# Substitutions in a minibinder against a bacterial six-bladed beta-propeller

The target was a six-bladed beta-propeller from bacteria, possibly one domain of a larger protein.

Target sequence: MREGNAIYQVDIEGNQLQRIAGTGEQGYTGDGGLAINCTFNGPKGIAYSRQDHCLYIVDTENHIIRRMSLATGIIDTVLGNGERGDGPDGDPLNCMTDRPHGVCVHEGIVYVTDSESHRVRAISGLM

Starting binder sequence: MSYNFYIPVPDKDDGSYVPIEFYVEKAENRLWIATDADIENVKEAVAYALEYVLKEFEEEEEE

Folding the sequences together gives this model.
Amino acid sequence: MREGNAIYQVDIEGNQLQRIAGTGEQGYTGDGGLAINCTFNGPKGIAYSRQDHCLYIVDTENHIIRRMSLATGIIDTVLGNGERGDGPDGDPLNCMTDRPHGVCVHEGIVYVTDSESHRVRAISGLM
Amino acid sequence: MSYNFYIPVPDKDDGSYVPIEFYVEKAENRLWIATDADIENVKEAVAYALEYVLKEFEEEEEE
Repeated sequence: MREGNAIYQVDIEGNQLQRIAGTGEQGYTGDGGLAINCTFNGPKGIAYSRQDHCLYIVDTENHIIRRMSLATGIIDTVLGNGERGDGPDGDPLNCMTDRPHGVCVHEGIVYVTDSESHRVRAISGLM
Repeated sequence: MSYNFYIPVPDKDDGSYVPIEFYVEKAENRLWIATDADIENVKEAVAYALEYVLKEFEEEEEE
């Protein structure tokens, strides 16, 4: 069984690989709880934000962006609702996406490459 | 400084290569990966990524 759906962290000096989010199983569960117990579906992208000390994760086959606090270990969804689609703009949790692949954070704004919708989306106000 | 790069790993099902994205944050002395690749492919890619990152640190010190 393929059990790779996860987020890993490597300590460069210690050469230590650690799974820090996701059980490995495929799914879309665990929001509001500890990220180590959540499920992802084909995650493809990741960015670190120093401003809020969070990881932003492109959960591609769930059509969402997740956010994990490195301070608390809690994960939630910050863009999308799990349904495949294109918009509408406005409340990020009502904005459907289509297999997004990339994310970056710049000056407190989260930018997302919504690949199959052929758009770059921006989310402000998260931090 | 932060940056990303990609390391291709074999797809078990068809033998093609698929990228794993690594996100580096030097201030945290850390790398992060989001992937569905098998753990053995992840371990191999991490070994290569660490060699690459350490070379980058050495070159920056010389500049």

All structures and binding effects described here were inferred by computation, and none was observed experimentally.

## The helix and the first two strands

The first variant, K43R, was predicted to be neutral. Lys43, on the binder's helix, only grazed target Leu17, and arginine did the same. Exchanging one long, positive side chain for another at the rim of the interface changed little, and the starting design remained the parent.

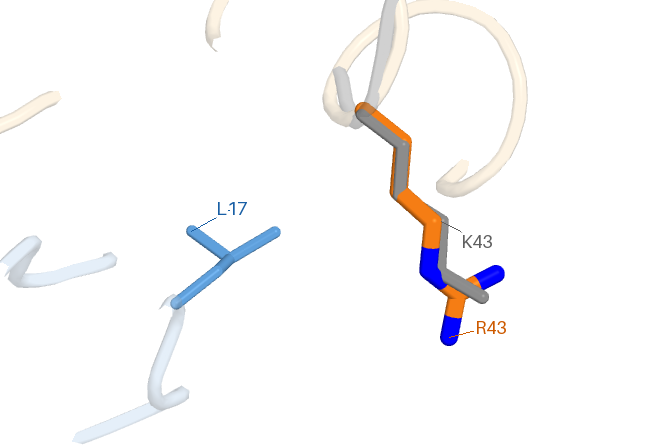
K43R beside target Leu17, with the old side chain in gray, the new one in orange and target residues in blue. The close-ups each come from a single predicted structure, whose polar contacts are dashed; only those that persist from model to model count as bonds in the text.

Y3F/Y23F was predicted to be beneficial and became the new parent. Position 3, on the binder's first strand, made no lasting contact with the target as either residue. On the second strand, Tyr23 had lain against target Ile46, Ala47 and Tyr48 and hydrogen-bonded to the Tyr48 backbone. Phenylalanine kept the packing and gave up the bond. A plain ring may suit this largely nonpolar patch, since a hydroxyl must shed water to bind, but the gain could not be assigned to either substitution alone.

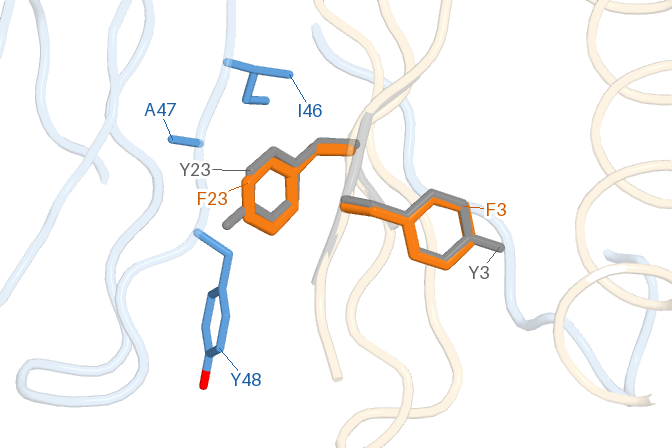
Y3F/Y23F, shown with target Ile46, Ala47 and Tyr48.

At the same site, F23E was predicted to be deleterious, and phenylalanine stayed. Glutamate still reached target Ile46, Ala47 and Tyr48, and even restored a hydrogen bond to the Tyr48 backbone. The likely cost was replacing a broad aromatic face with a partly buried charge. Across tyrosine, phenylalanine and glutamate, the ring appeared to matter more than the hydrogen bond.

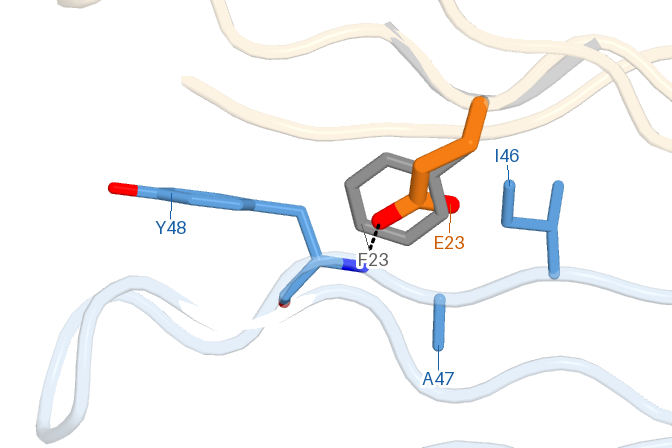
F23E against target Ile46, Ala47 and Tyr48.

## The third strand and its neighbours

The prediction for T35Y was deleterious. Binder Thr35 sat at the end of the third strand, which paired with a target strand as in a continuous sheet. Its backbone bonded to target Asn5 and Ala6, and it packed against target Tyr8. Tyrosine kept all this and reached target Glu3 as well. However, binder Ile39 came off target Tyr8, Asp36 off target Asn5, and Trp32 off target Ile46. Despite some new contacts elsewhere, the larger ring seemed to unsettle its neighbours, and it was not kept.

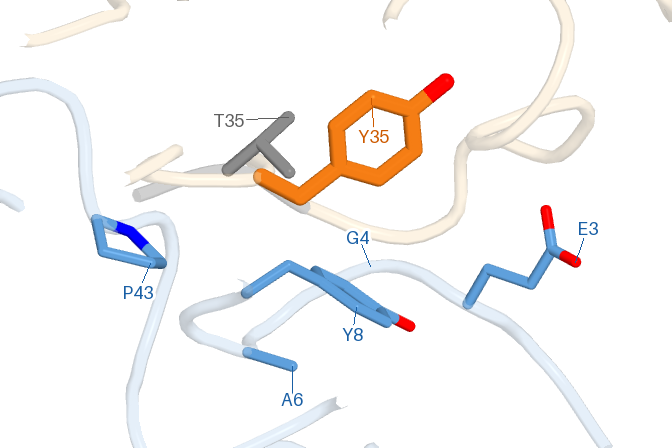
T35Y among target Glu3, Gly4, Ala6, Tyr8 and Pro43.

R30Y/I33R was predicted to be strongly deleterious and was dropped. Both positions lay on the binder's third strand, where Arg30 had packed against and hydrogen-bonded to target Gln9, and Ile33 had paired with the backbone of target Tyr8 and rested on that residue. The variant could not be placed reliably on the target, so its contacts offered no explanation, and neither substitution could be singled out.

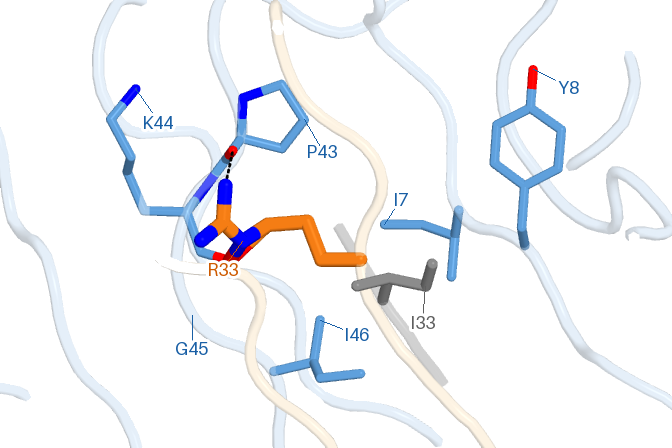
I33R, with target Ile7, Tyr8 and Pro43 through Ile46.

A34I, one step along the strand, was predicted to be deleterious. The methyl group of binder Ala34 had fitted against target Pro43 and Ile46. Isoleucine extended this to target Ile7, Lys44 and Gly45, but binder Thr35 lost its backbone bond to target Ala6 and its packing on target Tyr8, while Asp36 left target Asn5. The branched side chain probably wedged the end of the strand away from its partner. The parent kept alanine.

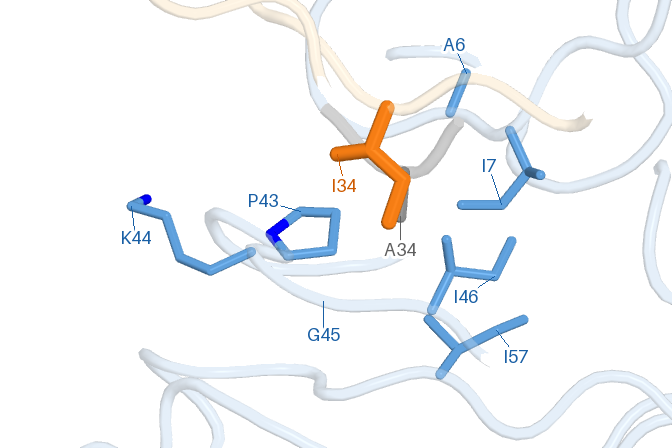
A34I surrounded by target Ala6, Ile7, Pro43 through Ile46, and Ile57.

Near the start of the binder's helix, I39E was predicted to be neutral and was not adopted. Glutamate packed against target Tyr8 as isoleucine had, and binder Leu54 picked up a contact with target Ile12. The position may be exposed enough for glutamate's methylenes to lie on the ring while its charge stays in water.

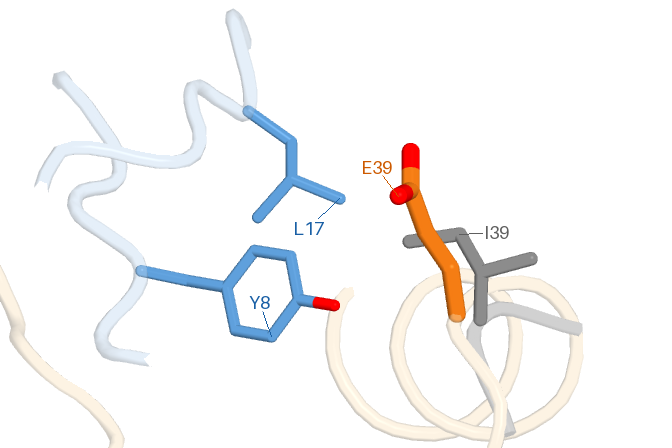
I39E near target Tyr8 and Leu17.

A strongly deleterious effect was predicted for R30Y/T35I, so the parent stood. Binder Tyr30 lay against target Gln9 and Asp11 without arginine's hydrogen bond to Gln9. Ile35 preserved threonine's backbone pairing and Tyr8 contact, and added target Gly4. The striking change was on the second strand, where binder Phe23 left target Ile46, Ala47 and Tyr48 for Lys44. Losing that aromatic packing may explain the result, though this variant could not show which substitution was responsible.

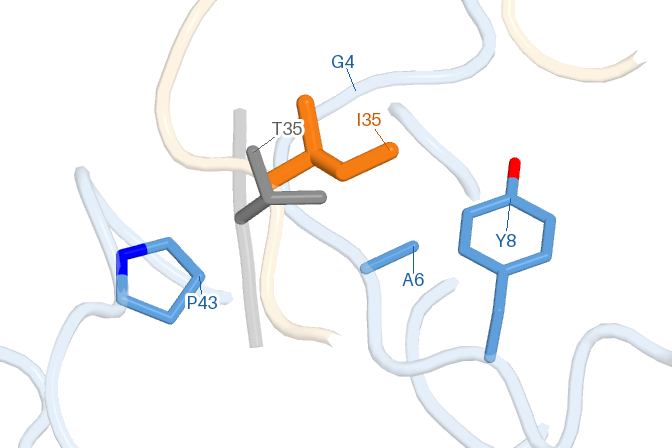
T35I with target Gly4, Ala6, Tyr8 and Pro43.

L31W/K43E was predicted to be strongly deleterious and was set aside. On the third strand, tryptophan retained leucine's backbone bond to target Val10 and its packing on target Val10 and Ile12. On the helix, Glu43 settled more firmly on target Leu17 than lysine had. Yet the binder as a whole shifted, and its Phe23 again left the Ile46 to Tyr48 stretch, this time for target Lys44 and Gly45. The bulky indole is a plausible cause, but the charge reversal may have contributed.

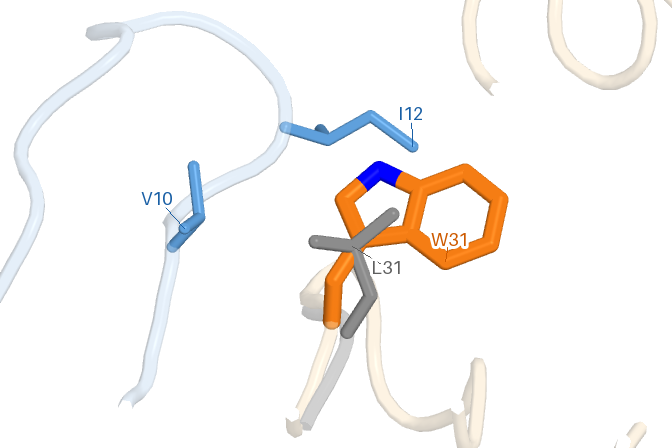
L31W against target Val10 and Ile12.

For I33T/L50F, the predicted effect was strongly deleterious. In the parent, Ile33 of the third strand had rested on target Tyr8, and Leu50 of the helix had covered target Val10, Ile12 and Asn15. No trustworthy binding arrangement emerged for the variant, which was discarded. A smaller, polar residue in one place and a larger, rigid one in the other could have disturbed how strand and helix fit together, but there were no contacts to test that idea.

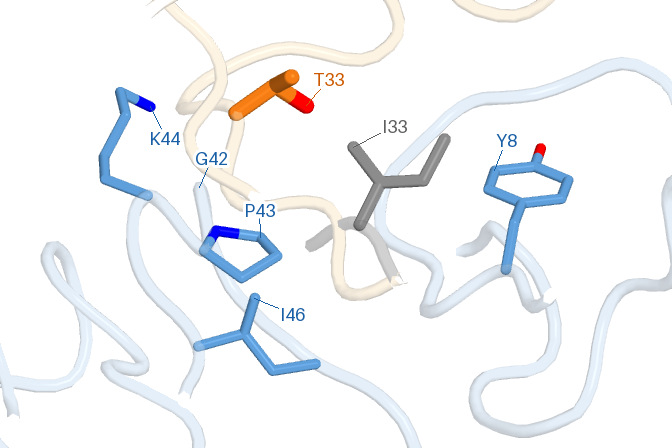
I33T, with the variant laid onto the parent's pose, near target Tyr8, Gly42, Pro43, Lys44 and Ile46.

E21D/I33Y was also predicted to be strongly deleterious, leaving the parent unchanged. Position 21, on the binder's second strand, only brushed target Lys44, Gly45 and Ile46 with either acid. Tyr33 kept the pairing and packing with target Tyr8 and reached on to target Leu17. Meanwhile, binder Trp32 and Ala34 both lost target Ile46, and Asp36 lost target Asn5. The extra bulk may have tilted the strand, although the shorter acid was not tested separately.

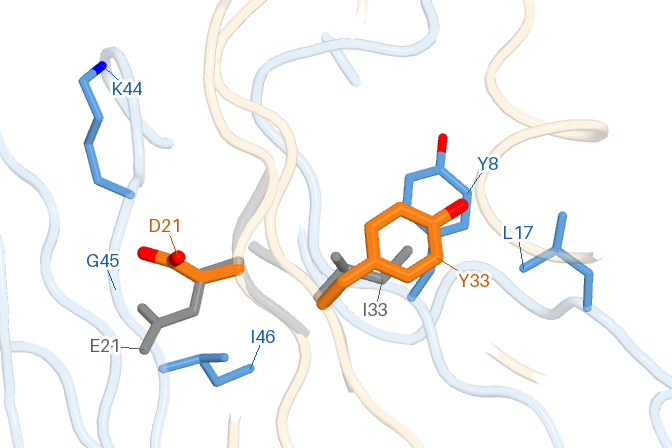
E21D/I33Y, shown with target Tyr8, Leu17, Lys44, Gly45 and Ile46.

## The loops flanking the third strand

E28K/D36H was predicted to be strongly deleterious and was not carried forward. Each substitution removed an acid from a binder loop. Lys28 still lay on target Tyr48 but lacked glutamate's hydrogen bond to it. His36 still touched target Asn5 and Gly42 but lacked aspartate's salt bridge to target Lys44. Binder Leu31 also lost its packing on target Val10. Any of these losses could have contributed.

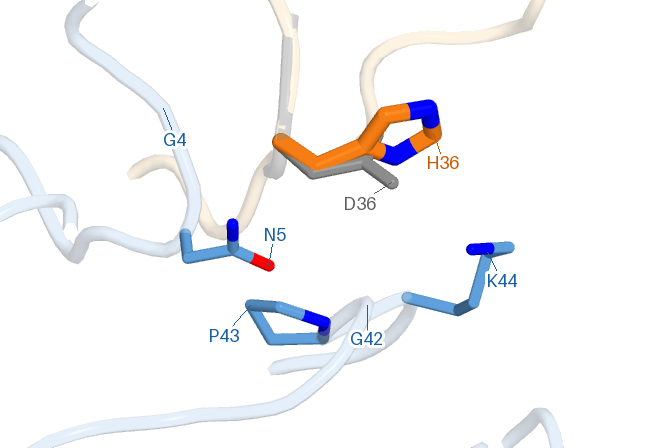
D36H beside target Gly4, Asn5, Gly42, Pro43 and Lys44.

In the loop leading to the helix, A37Y was predicted to be deleterious, and alanine was retained. Binder Ala37 had skimmed target Gly4, and the much larger tyrosine made only glancing contact with target Glu3, Gly4 and Tyr8. Farther away, binder Leu50 traded target Val10 for Gly14. The ring apparently found no pocket and may have nudged the helix out of position.

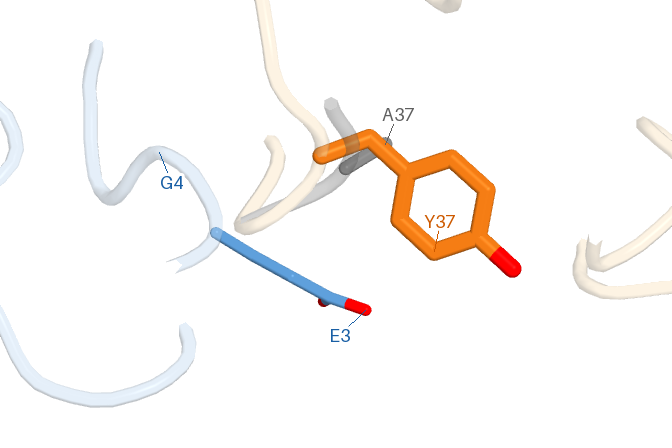
A37Y near target Glu3 and Gly4.

The adjacent substitution, D38K, was predicted to be beneficial, and this variant took over as the parent. Binder Asp38 had made no persistent contact, whereas lysine came just within reach of target Glu3. Replacing a negative charge with a positive one near that acid plausibly improved the electrostatics, even without a salt bridge. Binder Val53 also gained packing on target Ile12. The improvement came although binder Glu40 now lay close to the like charge of target Glu3, and binder Asp36 lost its salt bridge to target Lys44.

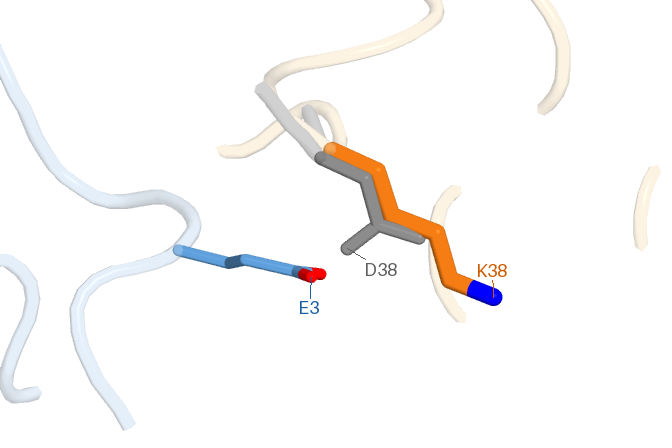
D38K and target Glu3.

Against this parent, E25H/D36E was predicted to be deleterious and was not kept. Histidine at position 25, on the binder's second strand, packed on target Tyr48 as glutamate had. The longer Glu36 recovered the salt bridge to target Lys44 and kept Gly42, but let go of Asn5. In the binder's helix, Leu50 lost target Asn15 and Val53 lost target Ile12. Regaining the salt bridge was evidently not enough to make this pair favorable.

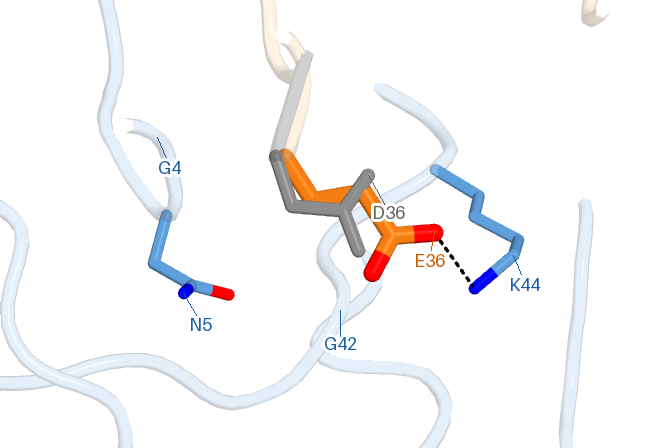
D36E with target Gly4, Asn5, Gly42 and Lys44.

## Across the sheet and back to the helix

Made on its own, R30Y was predicted to be strongly deleterious, so arginine stayed. Binder Arg30 had packed on target Gln9, and tyrosine touched both Gln9 and target Asp11. As with R30Y/T35I, the second strand slipped: binder Phe23 moved from target Ile46 and Ala47 to Lys44, and here Glu21 lost its hydrogen bond to the target Ile46 backbone. A flexible, positive side chain may suit the neighbourhood of target Asp11 better than a rigid ring. R30Y could therefore account for both earlier pairs that contained it, though this did not show that I33R or T35I was harmless.

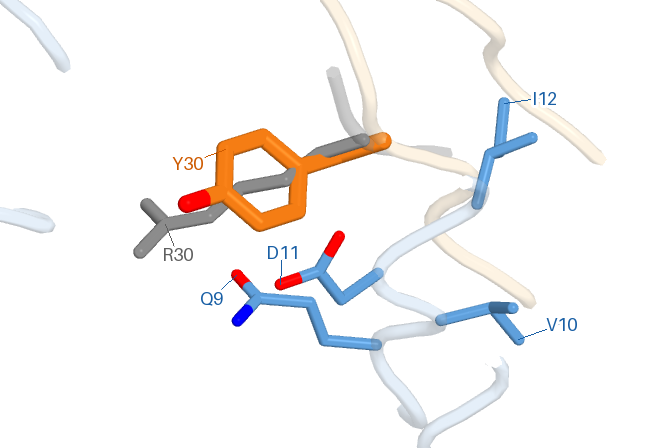
R30Y alongside target Gln9, Val10, Asp11 and Ile12.

N4H, on the binder's first strand, was predicted to be neutral and did not replace the parent. Asparagine had had no regular partner, while histidine hydrogen-bonded to the backbone of target Ile46. Binder Glu40 also no longer lay close to target Glu3. Both changes looked favorable, but a peripheral hydrogen bond often does little more than replace one made with water.

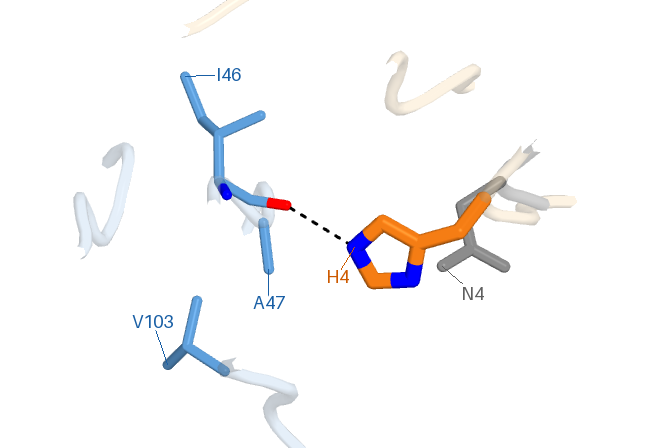
N4H near target Ile46, Ala47 and Val103.

E25H/I39E was predicted to be deleterious and was not adopted. Binder His25 again kept the packing on target Tyr48. Ile39 had by now been touching target Glu3 as well as Tyr8, and glutamate kept only Tyr8. Binder Asn29 lost its hydrogen bond to target Asp11 while gaining one to Glu13, and Leu31 lost its packing on target Val10. Because I39E had been neutral earlier and both variants with E25H were deleterious, histidine was a suspect. However, it was never tested alone, and the parent had changed in the meantime.

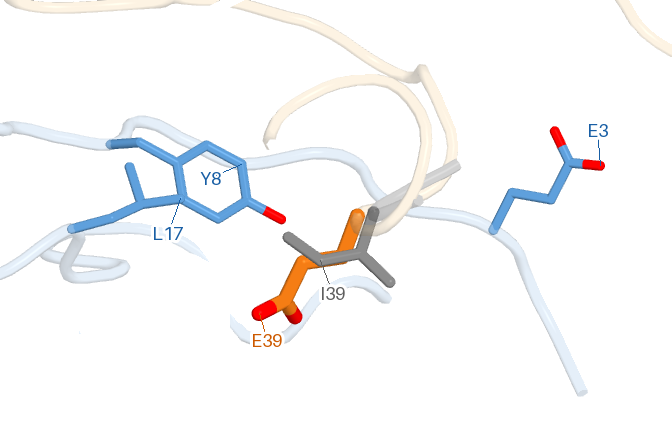
I39E with target Glu3, Tyr8 and Leu17.

## The resulting complex

The best design overall carried Y3F/Y23F/D38K. It was predicted to bind better than the starting design, and its interface was modelled with confidence.

Final binder sequence: MSFNFYIPVPDKDDGSYVPIEFFVEKAENRLWIATDAKIENVKEAVAYALEYVLKEFEEEEEE

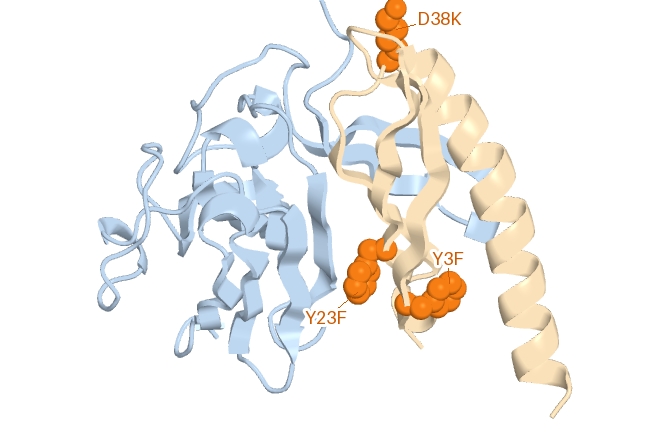
The whole final complex, with the target in pale blue, the binder in pale orange and the side chains that differ from the start as orange spheres.

## What the target wants from a binder

The predictions favored a binder whose third strand, from Asn29 to Thr35, pairs with the target backbone between Asn5 and Ile12. Along it, binder Trp32 supplied a large ring against target Gln9, Ile46, Tyr48, Leu55 and Leu70, though it was never varied. Its neighbours did best as they started: arginine at 30, a small residue at 34, and moderately sized ones at 31, 33 and 35. The evidence for 31 and 33 came only from paired substitutions.

On either side of this strand, the models favored nonpolar packing. Binder position 23 preferred an aromatic ring to an acid over target Ile46, Ala47 and Tyr48. The helix covered target Tyr8, Val10 and Ile12 with Val42, Val46, Leu50, Val53, Leu54 and Phe57. At the rim, lysine was favored over aspartate at binder position 38, near target Glu3, while positions 4, 39 and 43 each tolerated a single substitution.

The predictions argued against tyrosine at binder positions 30, 35 and 37, extra bulk at 34, and a negative charge at 23. New contacts at a substituted residue were a poor guide to the outcome when the strand pairing loosened or the surrounding packing was displaced.